# Shaping a helical minibinder against an FAD-binding domain protein

The target is an FAD-binding FR-type domain-containing protein from Bacillota, and the sequence shown may be one domain of it. The binding site spans a face of beta strands and the neighboring loops, where nonpolar side chains lie beside acidic ones.

Target sequence: MYKIMKAEKLADKIFLMDVHAPRVASHCEPGQFVIVKMDEKGERIPLTICDYDREAGTITIVVQEVGASTTKMGTLKEGDYFRDFTGPLGCASEFVHEDLETLKNKKCCL

The binder has 79 residues and three helices.

Starting binder: SRRRRRFRRALREAARSLEALGLSAQEIEDAIIEANLVYLARPGQSRAAQARATRRLADHLRRLGASEALIREFEEILQ

Predicted structure:
């Protein structure tokens, strides 16, 4: 279980969450993503890792409510949990070493 | 940390001001994700790369109609 430590609306249909996932937080790099699952029967949703705190063991996600699953996710509050929070996945952002423009031409995992 | 809290506050202000300007959720999210990546990647970048990334974010926010005060706040946080 992956507890939601903070949940806030940034704008209509856009929310931010800090999720306790210490193994992901200890290994992730900017630009990688996670796959989340709200409950045992929920669909898998890929979400960019927008921030992390390796010491607190938290991952920050920012989500747009575009479909039924992301809209349902937007109703979750502090103290709720995700069933699965799998990652880190994908390639590290070019921000770690280069600028944004070179990212368009890079091969990334996934 | 104090810088993280300041940054999170600036993100909230950006989301609200861009929403008030009538931008789509997609346009707002794209700006927020770029700002987060610029902030998060800074420790691993050269000073020149940091400056380029901050300038690109500032230019993007300006194109969306963000106030110069808000853009300056991001520049101060990211310097």
């Amino acid at each position: 279980m992956y507890k939601i430590m903070k949940a806030e609306k940034l704008a209509d249909k856009i929310f931010l969450m800090d999720v306790h996932a210490p193994r992901v937080a200890s290994h992730c790099e900017p630009g990688q993503f996670v796959i989340v699952k709200m409950d045992e029967k929920g669909e898998r949703i890929p979400l960019t890792i927008c921030d992390y705190d390796r010491e607190a063991g938290t991952i920050t996600i920012v989500v747009q409510e575009v479909g039924a699953s992301t809209t349902k996710m937007g109703t979750l509050k502090e103290g709720d949990y995700f069933r699965d929070f799998t990652g880190p996945l994908g390639c590290a952002s070019e921000f770690v070493h280069e600028d944004l423009e070179t990212l368009k031409n890079k091969k990334c995992c996934l | 940390s104090r810088r993280r809290r300041r940054f999170r506050r600036a993100l909230r202000e950006a989301a609200r001001s861009l929403e008030a300007l009538g931008l789509s959720a997609q346009e707002i999210e794209d700006a927020i994700i770029e700002a987060n990546l610029v902030y998060l990647a800074r420790p691993g970048q050269s000073r020149a790369a940091q400056a380029r990334a901050t300038r690109r974010l500032a230019d993007h926010l300006r194109r969306l109609g963000a106030s110069e005060a808000l853009i300056r706040e991001f520049e101060e946080i990211l310097q």

All structures and outcomes here are computed rather than measured, so read every effect on binding as a prediction. Each trial makes one or two swaps in the template, meaning the best design so far, and is compared with it.

## The strand face and its bordering loops

Problem 1: Is predicted binding to the target diminished in the Arg4→Tyr variant?

Solution: Yes, greatly, and the starting design remains the template. In helix 1, Arg4 hydrogen-bonds to the backbone of target Tyr52. With tyrosine there, the binder cannot be placed reliably. Arginine's positive charge probably suits a spot flanked by the target's acidic Asp51 and Asp53.

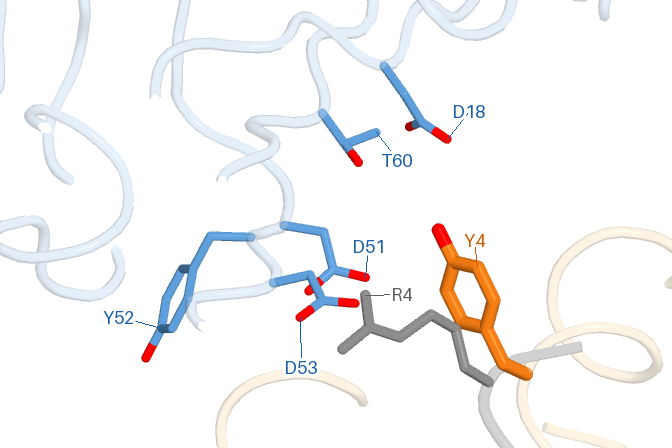
Arg4→Tyr, with the old side chain gray, the new one orange, and target residues including Asp51, Tyr52 and Asp53 blue. In every panel, a dashed line is a polar contact in that particular model; only those that persist from model to model count as bonds in the text.

Problem 2: Is Ala41→Gln likely to make the binder stickier toward the target?

Solution: Yes, it is predicted to be stickier, and Gln41 enters the template. Both residues at this binder loop position rest against target Phe95. The longer glutamine may cover more surface, but the unchanged partner leaves the gain largely unexplained.

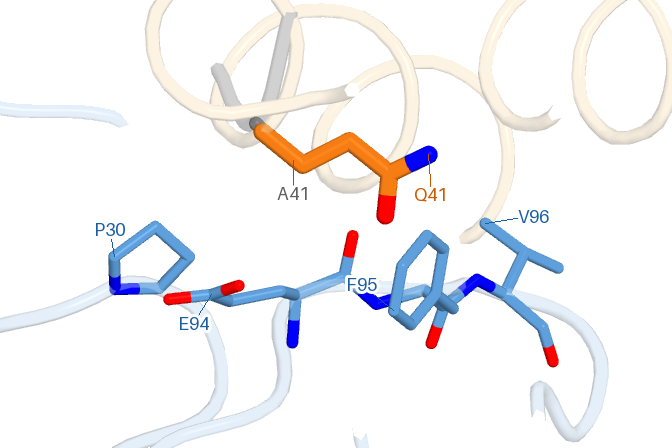
Ala41→Gln beside target Pro30, Glu94, Phe95 and Val96.

Problem 3: Do Asn36→Val and Arg52→Tyr together bring a predicted gain in affinity?

Solution: No, computed affinity falls sharply, and neither swap is kept. Asn36 in helix 2 lies against target Cys50, while Arg52 in helix 3 has no steady partner in this template. The variant has no dependable bound arrangement. Valine's poor fit in helices or the lost positive charge could contribute, but the effects cannot be separated.

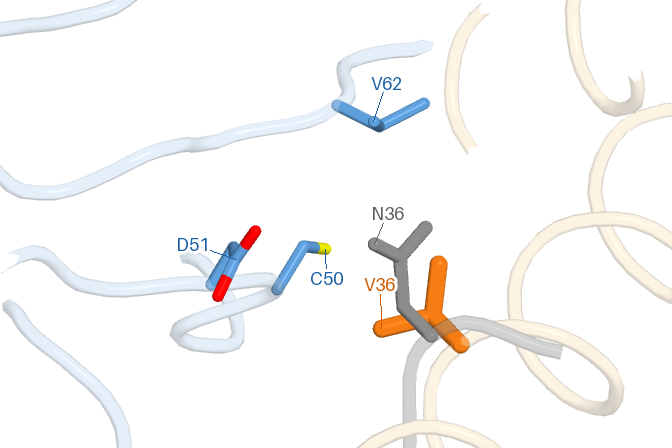
Asn36→Val beside target Cys50, Asp51 and Val62.

Problem 4: Is modeled binding diminished in the Ile32→Phe variant?

Solution: Yes, severely, so Ile32 stays. This helix 2 residue nestles against target Leu10 and Val62, whereas the variant finds no convincing placement. Both side chains are hydrophobic, which suggests that the rigid ring is too bulky or awkwardly shaped for this patch.

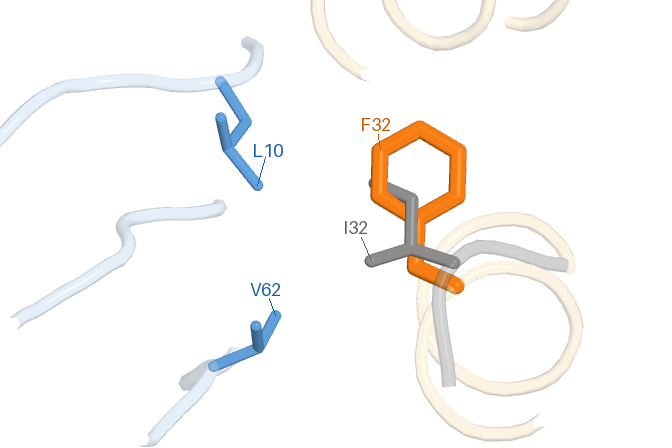
Ile32→Phe beside target Leu10 and Val62.

Problem 5: Are Glu19→Tyr and Ala25→Trp together likely to make the binder stickier?

Solution: No, it is expected to be far less sticky, and both swaps are dropped. Glu19 in helix 1 touches target Ala11 and hydrogen-bonds to the backbone of target Asp12, and Ala25 in helix 2 meets target Ile14 and Gln64. How the variant would sit is uncertain. Two new rings might crowd this edge of the site, though the trial isolates neither.

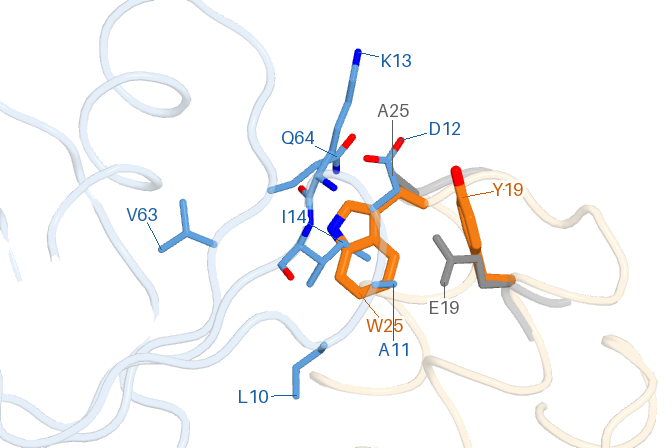
Glu19→Tyr and Ala25→Trp, laid onto the template's pose, near target Ala11, Asp12, Ile14 and Gln64.

Problem 6: Is Gln45→Met predicted to be a gain-of-affinity swap?

Solution: No, it reduces predicted affinity, and Gln45 stays. In the template this loop residue has no stable target contact. Methionine reaches target Phe95, and binder Gln41 picks up target Pro30. These added contacts do not explain the decline.

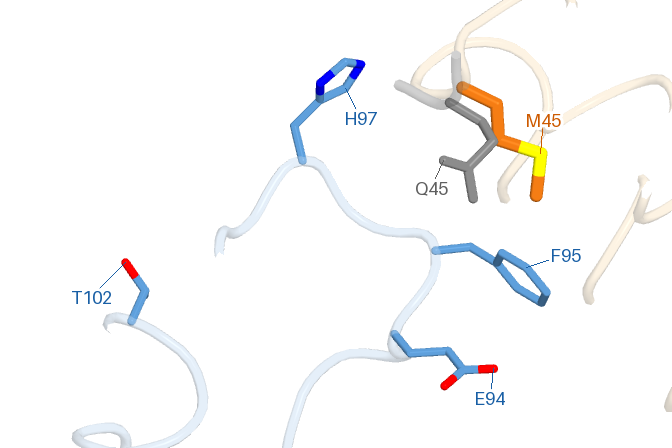
Gln45→Met near target Glu94, Phe95 and His97.

Problem 7: Is predicted binding diminished in the variant with Ala25→Tyr and Asn36→Ser?

Solution: No; it is greatly enhanced in the model, and both helix 2 swaps join the template. Tyr25 keeps alanine's contacts with target Ile14 and Gln64 and extends across the target loop at Ala11, Asp12 and Lys13. Ser36 touches target Cys50, as asparagine does. Binder Ile32 gains target Ile14 and binder Arg42 gains target Pro30, while binder Glu29 loses a hydrogen bond to the backbone of target Gln64. Wider loop coverage, an easier fit for the small serine, or both may be responsible.

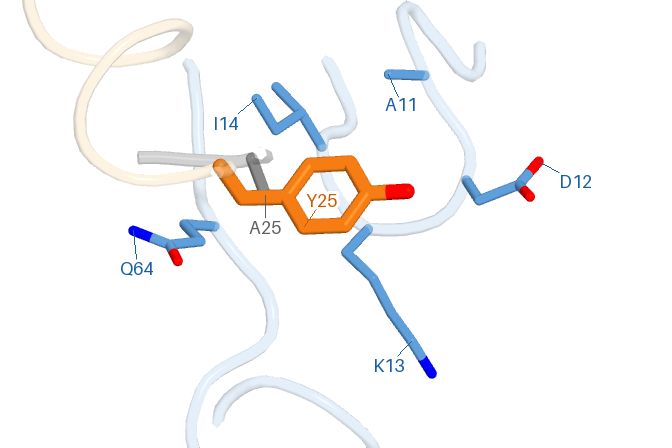
Ala25→Tyr beside target Ala11, Asp12, Lys13, Ile14 and Gln64.

## The flanks of the site

Problem 8: Is Arg52→Lys likely to make the binder stickier?

Solution: No, predicted binding is about unchanged, and Arg52 stays. Neither side chain holds a steady target contact from helix 3 here, and both are positive, so the target probably sees little difference.

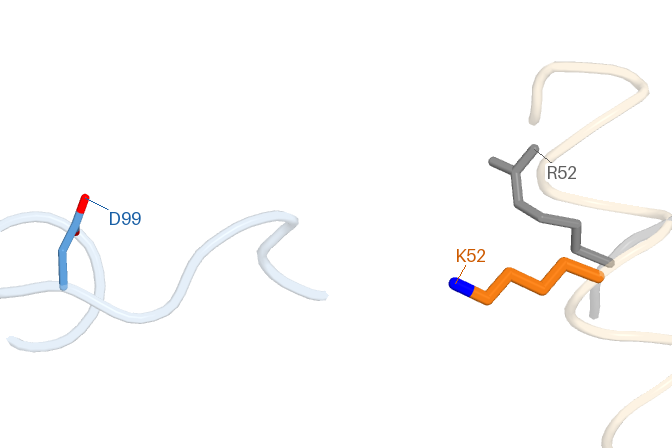
Arg52→Lys with target Asp99.

Problem 9: Is Glu19→Tyr, on its own, a gain-of-affinity swap in the model?

Solution: No, it greatly reduces computed affinity, and Glu19 stays. Glutamate touches target Ala11 and bonds to the backbone of target Asp12. Tyrosine meets target Ala11, Asp12 and Ile14 and still hydrogen-bonds to Asp12, while binder Ser36 gains a bond to the backbone of target Cys50. However, binder Tyr25 loses target Ala11, and binder Gln26 and Glu29 lose hydrogen bonds to target Gln64. The ring may win its own contacts by displacing the start of helix 2.

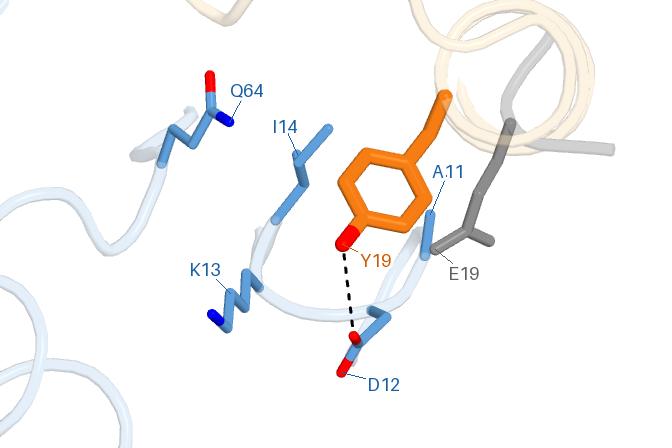
Glu19→Tyr beside target Ala11, Asp12, Ile14 and Gln64.

Problem 10: Is predicted binding diminished in the Arg16→Ile variant?

Solution: Yes, diminished, so Arg16 stays. From helix 1, arginine only grazes target Lys9 and Leu10, and isoleucine grazes just Leu10. Farther away, binder Ile32 loses target Ile14 and binder Arg42 loses target Pro30, suggesting a shift in how the whole binder sits.

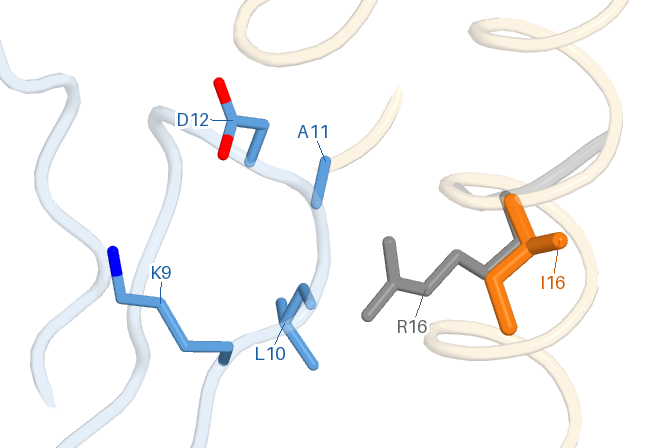
Arg16→Ile near target Lys9, Leu10, Ala11 and Asp12.

Problem 11: Is Arg56→Asn likely to make the binder stickier?

Solution: No, modeled binding is much the same, and the swap is set aside. Arg56 in helix 3 brushes target Val96 and Asp99, while the shorter asparagine has no lasting partner. Such light contacts apparently add little in this template.

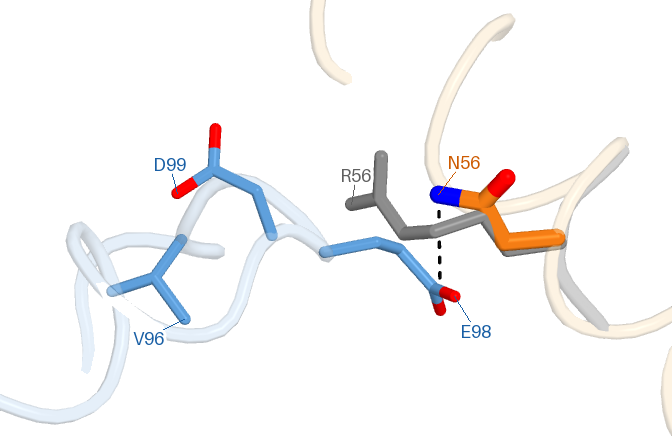
Arg56→Asn with target Val96, Glu98 and Asp99.

Problem 12: Is Arg42→Tyr expected to be a gain-of-affinity swap?

Solution: No, predicted affinity is essentially unchanged, and Arg42 stays. This loop arginine leans on target Pro30 and Val96, whereas tyrosine merely skims target Phe95. Gains elsewhere may compensate: binder Ile32 meets target Leu10, and binder Gln41 touches target Pro30 and hydrogen-bonds to target Ser93. Binder Arg12 also no longer sits close to the like charge of target Lys6.

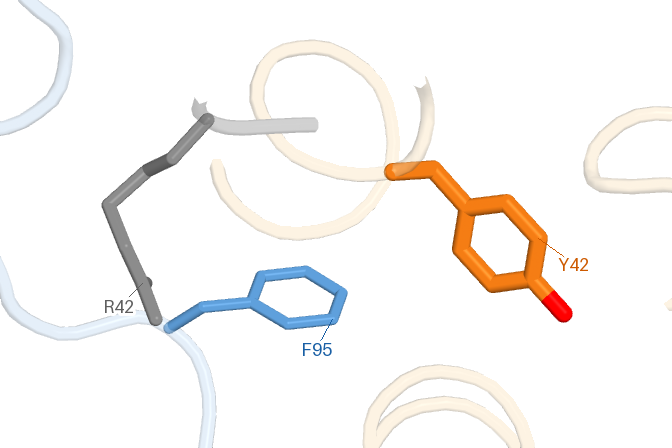
Arg42→Tyr near target Phe95, with the old binder laid onto the new pose.

## The surface facing helices 2 and 3

Problem 13: Is predicted binding diminished in the Glu29→His variant?

Solution: No; the model shows it enhanced, and His29 enters the template. Glu29 in helix 2 hydrogen-bonds to target Gln64. Histidine instead bonds to the backbone of target Val62 and lies along Val62, Val63 and Gln64 of that strand. Binder Ile33 gains target Thr48, although binder Gln26 loses its bond to target Gln64 and binder Ile32 loses target Ile14. A compact polar ring probably suits a strand offering both backbone groups and nonpolar surface.

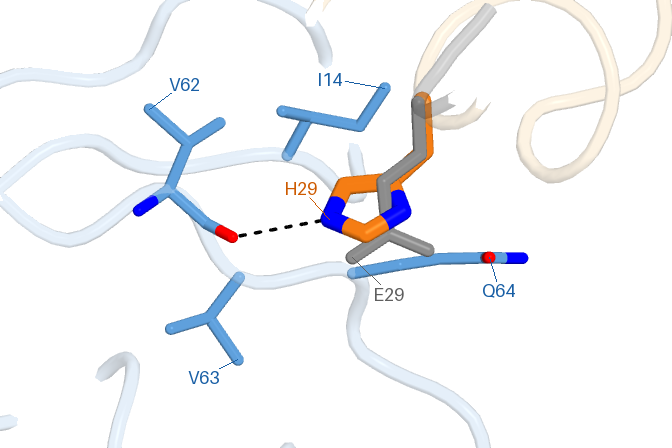
Glu29→His beside target Ile14, Val62, Val63 and Gln64.

Problem 14: Is Arg52→Ile likely to make the binder stickier?

Solution: No, expected binding is about the same, and Arg52 stays. In the current template it rests against target Glu98 and forms a salt bridge with it, while isoleucine has no steady contact. The bridge seems dispensable, perhaps because water competes for charges at the rim.

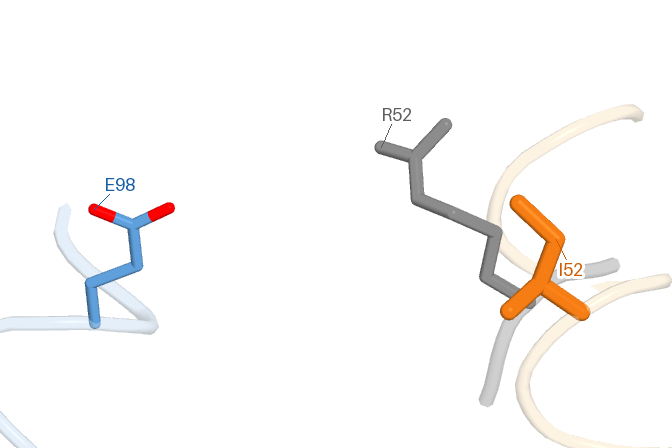
Arg52→Ile with target Glu98.

Problem 15: Is Ser36→Tyr predicted to be a gain-of-affinity swap?

Solution: No, computed affinity hardly moves, and Ser36 stays. Serine touches target Cys50, and tyrosine adds target Asp51 and Val62, while binder Ile32 regains target Ile14. But binder Arg4 no longer rests against target Asp53, and binder Arg8 loses its salt bridge to target Asp51. The gains on helix 2 may cancel the losses on helix 1.

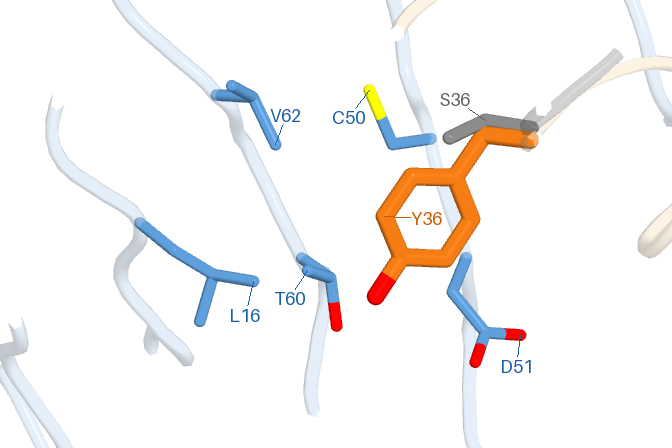
Ser36→Tyr beside target Cys50, Asp51 and Val62.

Problem 16: Is modeled binding diminished in the Ala53→Tyr variant?

Solution: No, it is undiminished but no better, so Ala53 stays. Alanine in helix 3 has no consistent partner, while tyrosine reaches target Phe95. Binder Leu40 trades target Cys50 for Ile49, and binder Gln41 gains target Pro30. Pairing aromatic rings on this flank appears to offer little net benefit.

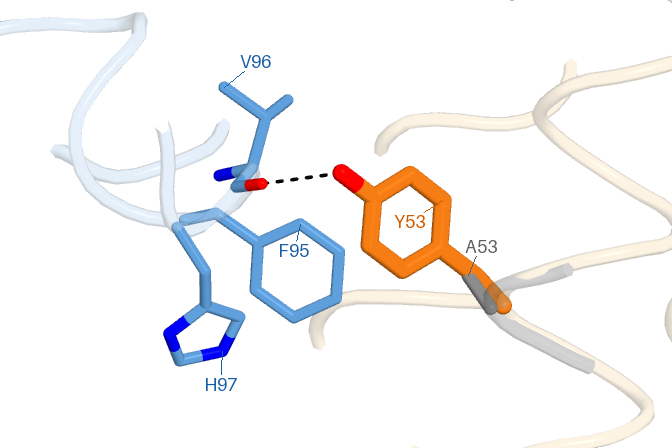
Ala53→Tyr near target Phe95, Val96 and His97.

Problem 17: Is Gln41→Glu likely to make the binder stickier?

Solution: No, predicted binding is roughly unchanged, and Gln41 stays. Glutamine now only brushes target Pro30, and glutamate lightly touches target Pro30 and Val96. Binder Ile32 gains target Ile14, and binder Gln45 gains target Phe95. The position may be too loosely engaged for the added charge to matter.

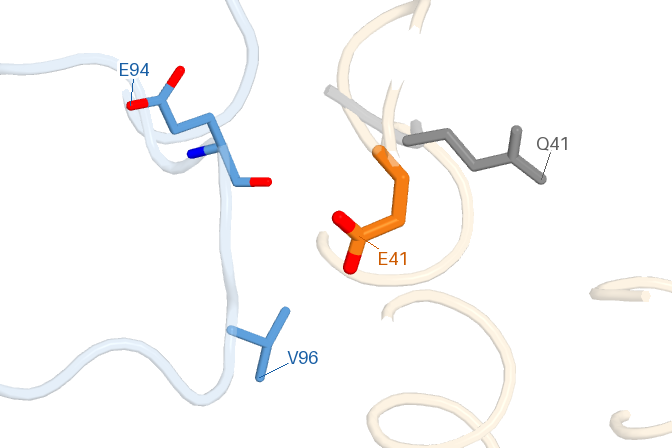
Gln41→Glu near target Glu94 and Val96.

Problem 18: Is Tyr25→Ser a gain-of-affinity swap in the model?

Solution: No, predicted affinity is about unchanged, and Tyr25 stays. Serine gives up the ring's contacts with target Ala11, Asp12 and Lys13, but keeps target Ile14 and hydrogen-bonds to target Gln64. Binder Tyr39 also gains target Asp51. These interactions may replace the lost coverage, which cautions against crediting the ring alone for trial 7.

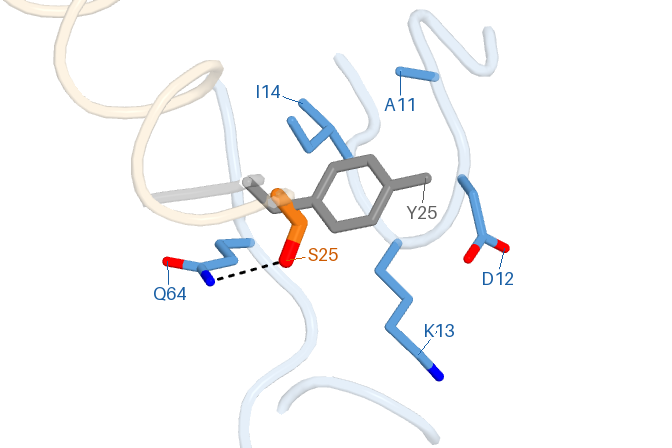
Tyr25→Ser beside target Ala11, Asp12, Lys13, Ile14 and Gln64.

## The whole interface

The best design overall comes from trial 13 and carries Ala25→Tyr, Glu29→His, Asn36→Ser and Ala41→Gln. It is predicted to bind far better than the start, and its interface is modeled with confidence.

Final binder: SRRRRRFRRALREAARSLEALGLSYQEIHDAIIEASLVYLQRPGQSRAAQARATRRLADHLRRLGASEALIREFEEILQ

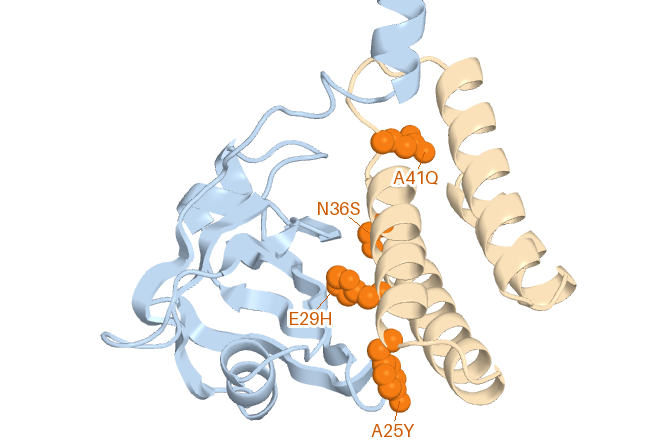
The final complex, with the target pale blue, the binder pale orange and the side chains that differ from the start as orange spheres.

On helix 1, the predictions favor arginines facing the target's acids. Binder Arg4 pairs with target Asp51 and Asp53, binder Arg8 with target Asp18 and Asp51, and binder Arg12 with target Glu8, though only Arg4 is tested by a swap. They also favor keeping binder Arg16, and binder Glu19 at the backbone of target Asp12.

On helix 2, aliphatic side chains carry the nonpolar contact: binder Ile28, Ile32, Ile33 and Leu40 cover target Ile14, Val62, Thr48 and the patch around Pro30 and Cys50, respectively. The predictions prefer histidine to glutamate at binder position 29. Positions 25 and 36 each accept serine or tyrosine when changed singly. In the following loop, glutamine outperforms alanine at position 41, and glutamate does about as well as glutamine. Single swaps on helix 3 make little difference.

The predictions argue against tyrosine at binder position 4 or 19, phenylalanine at 32, isoleucine at 16, methionine at 45, and valine at 36 combined with tyrosine at 52. Extra contact alone does not ensure better predicted binding, so judge each side chain also by what happens to the interactions around it.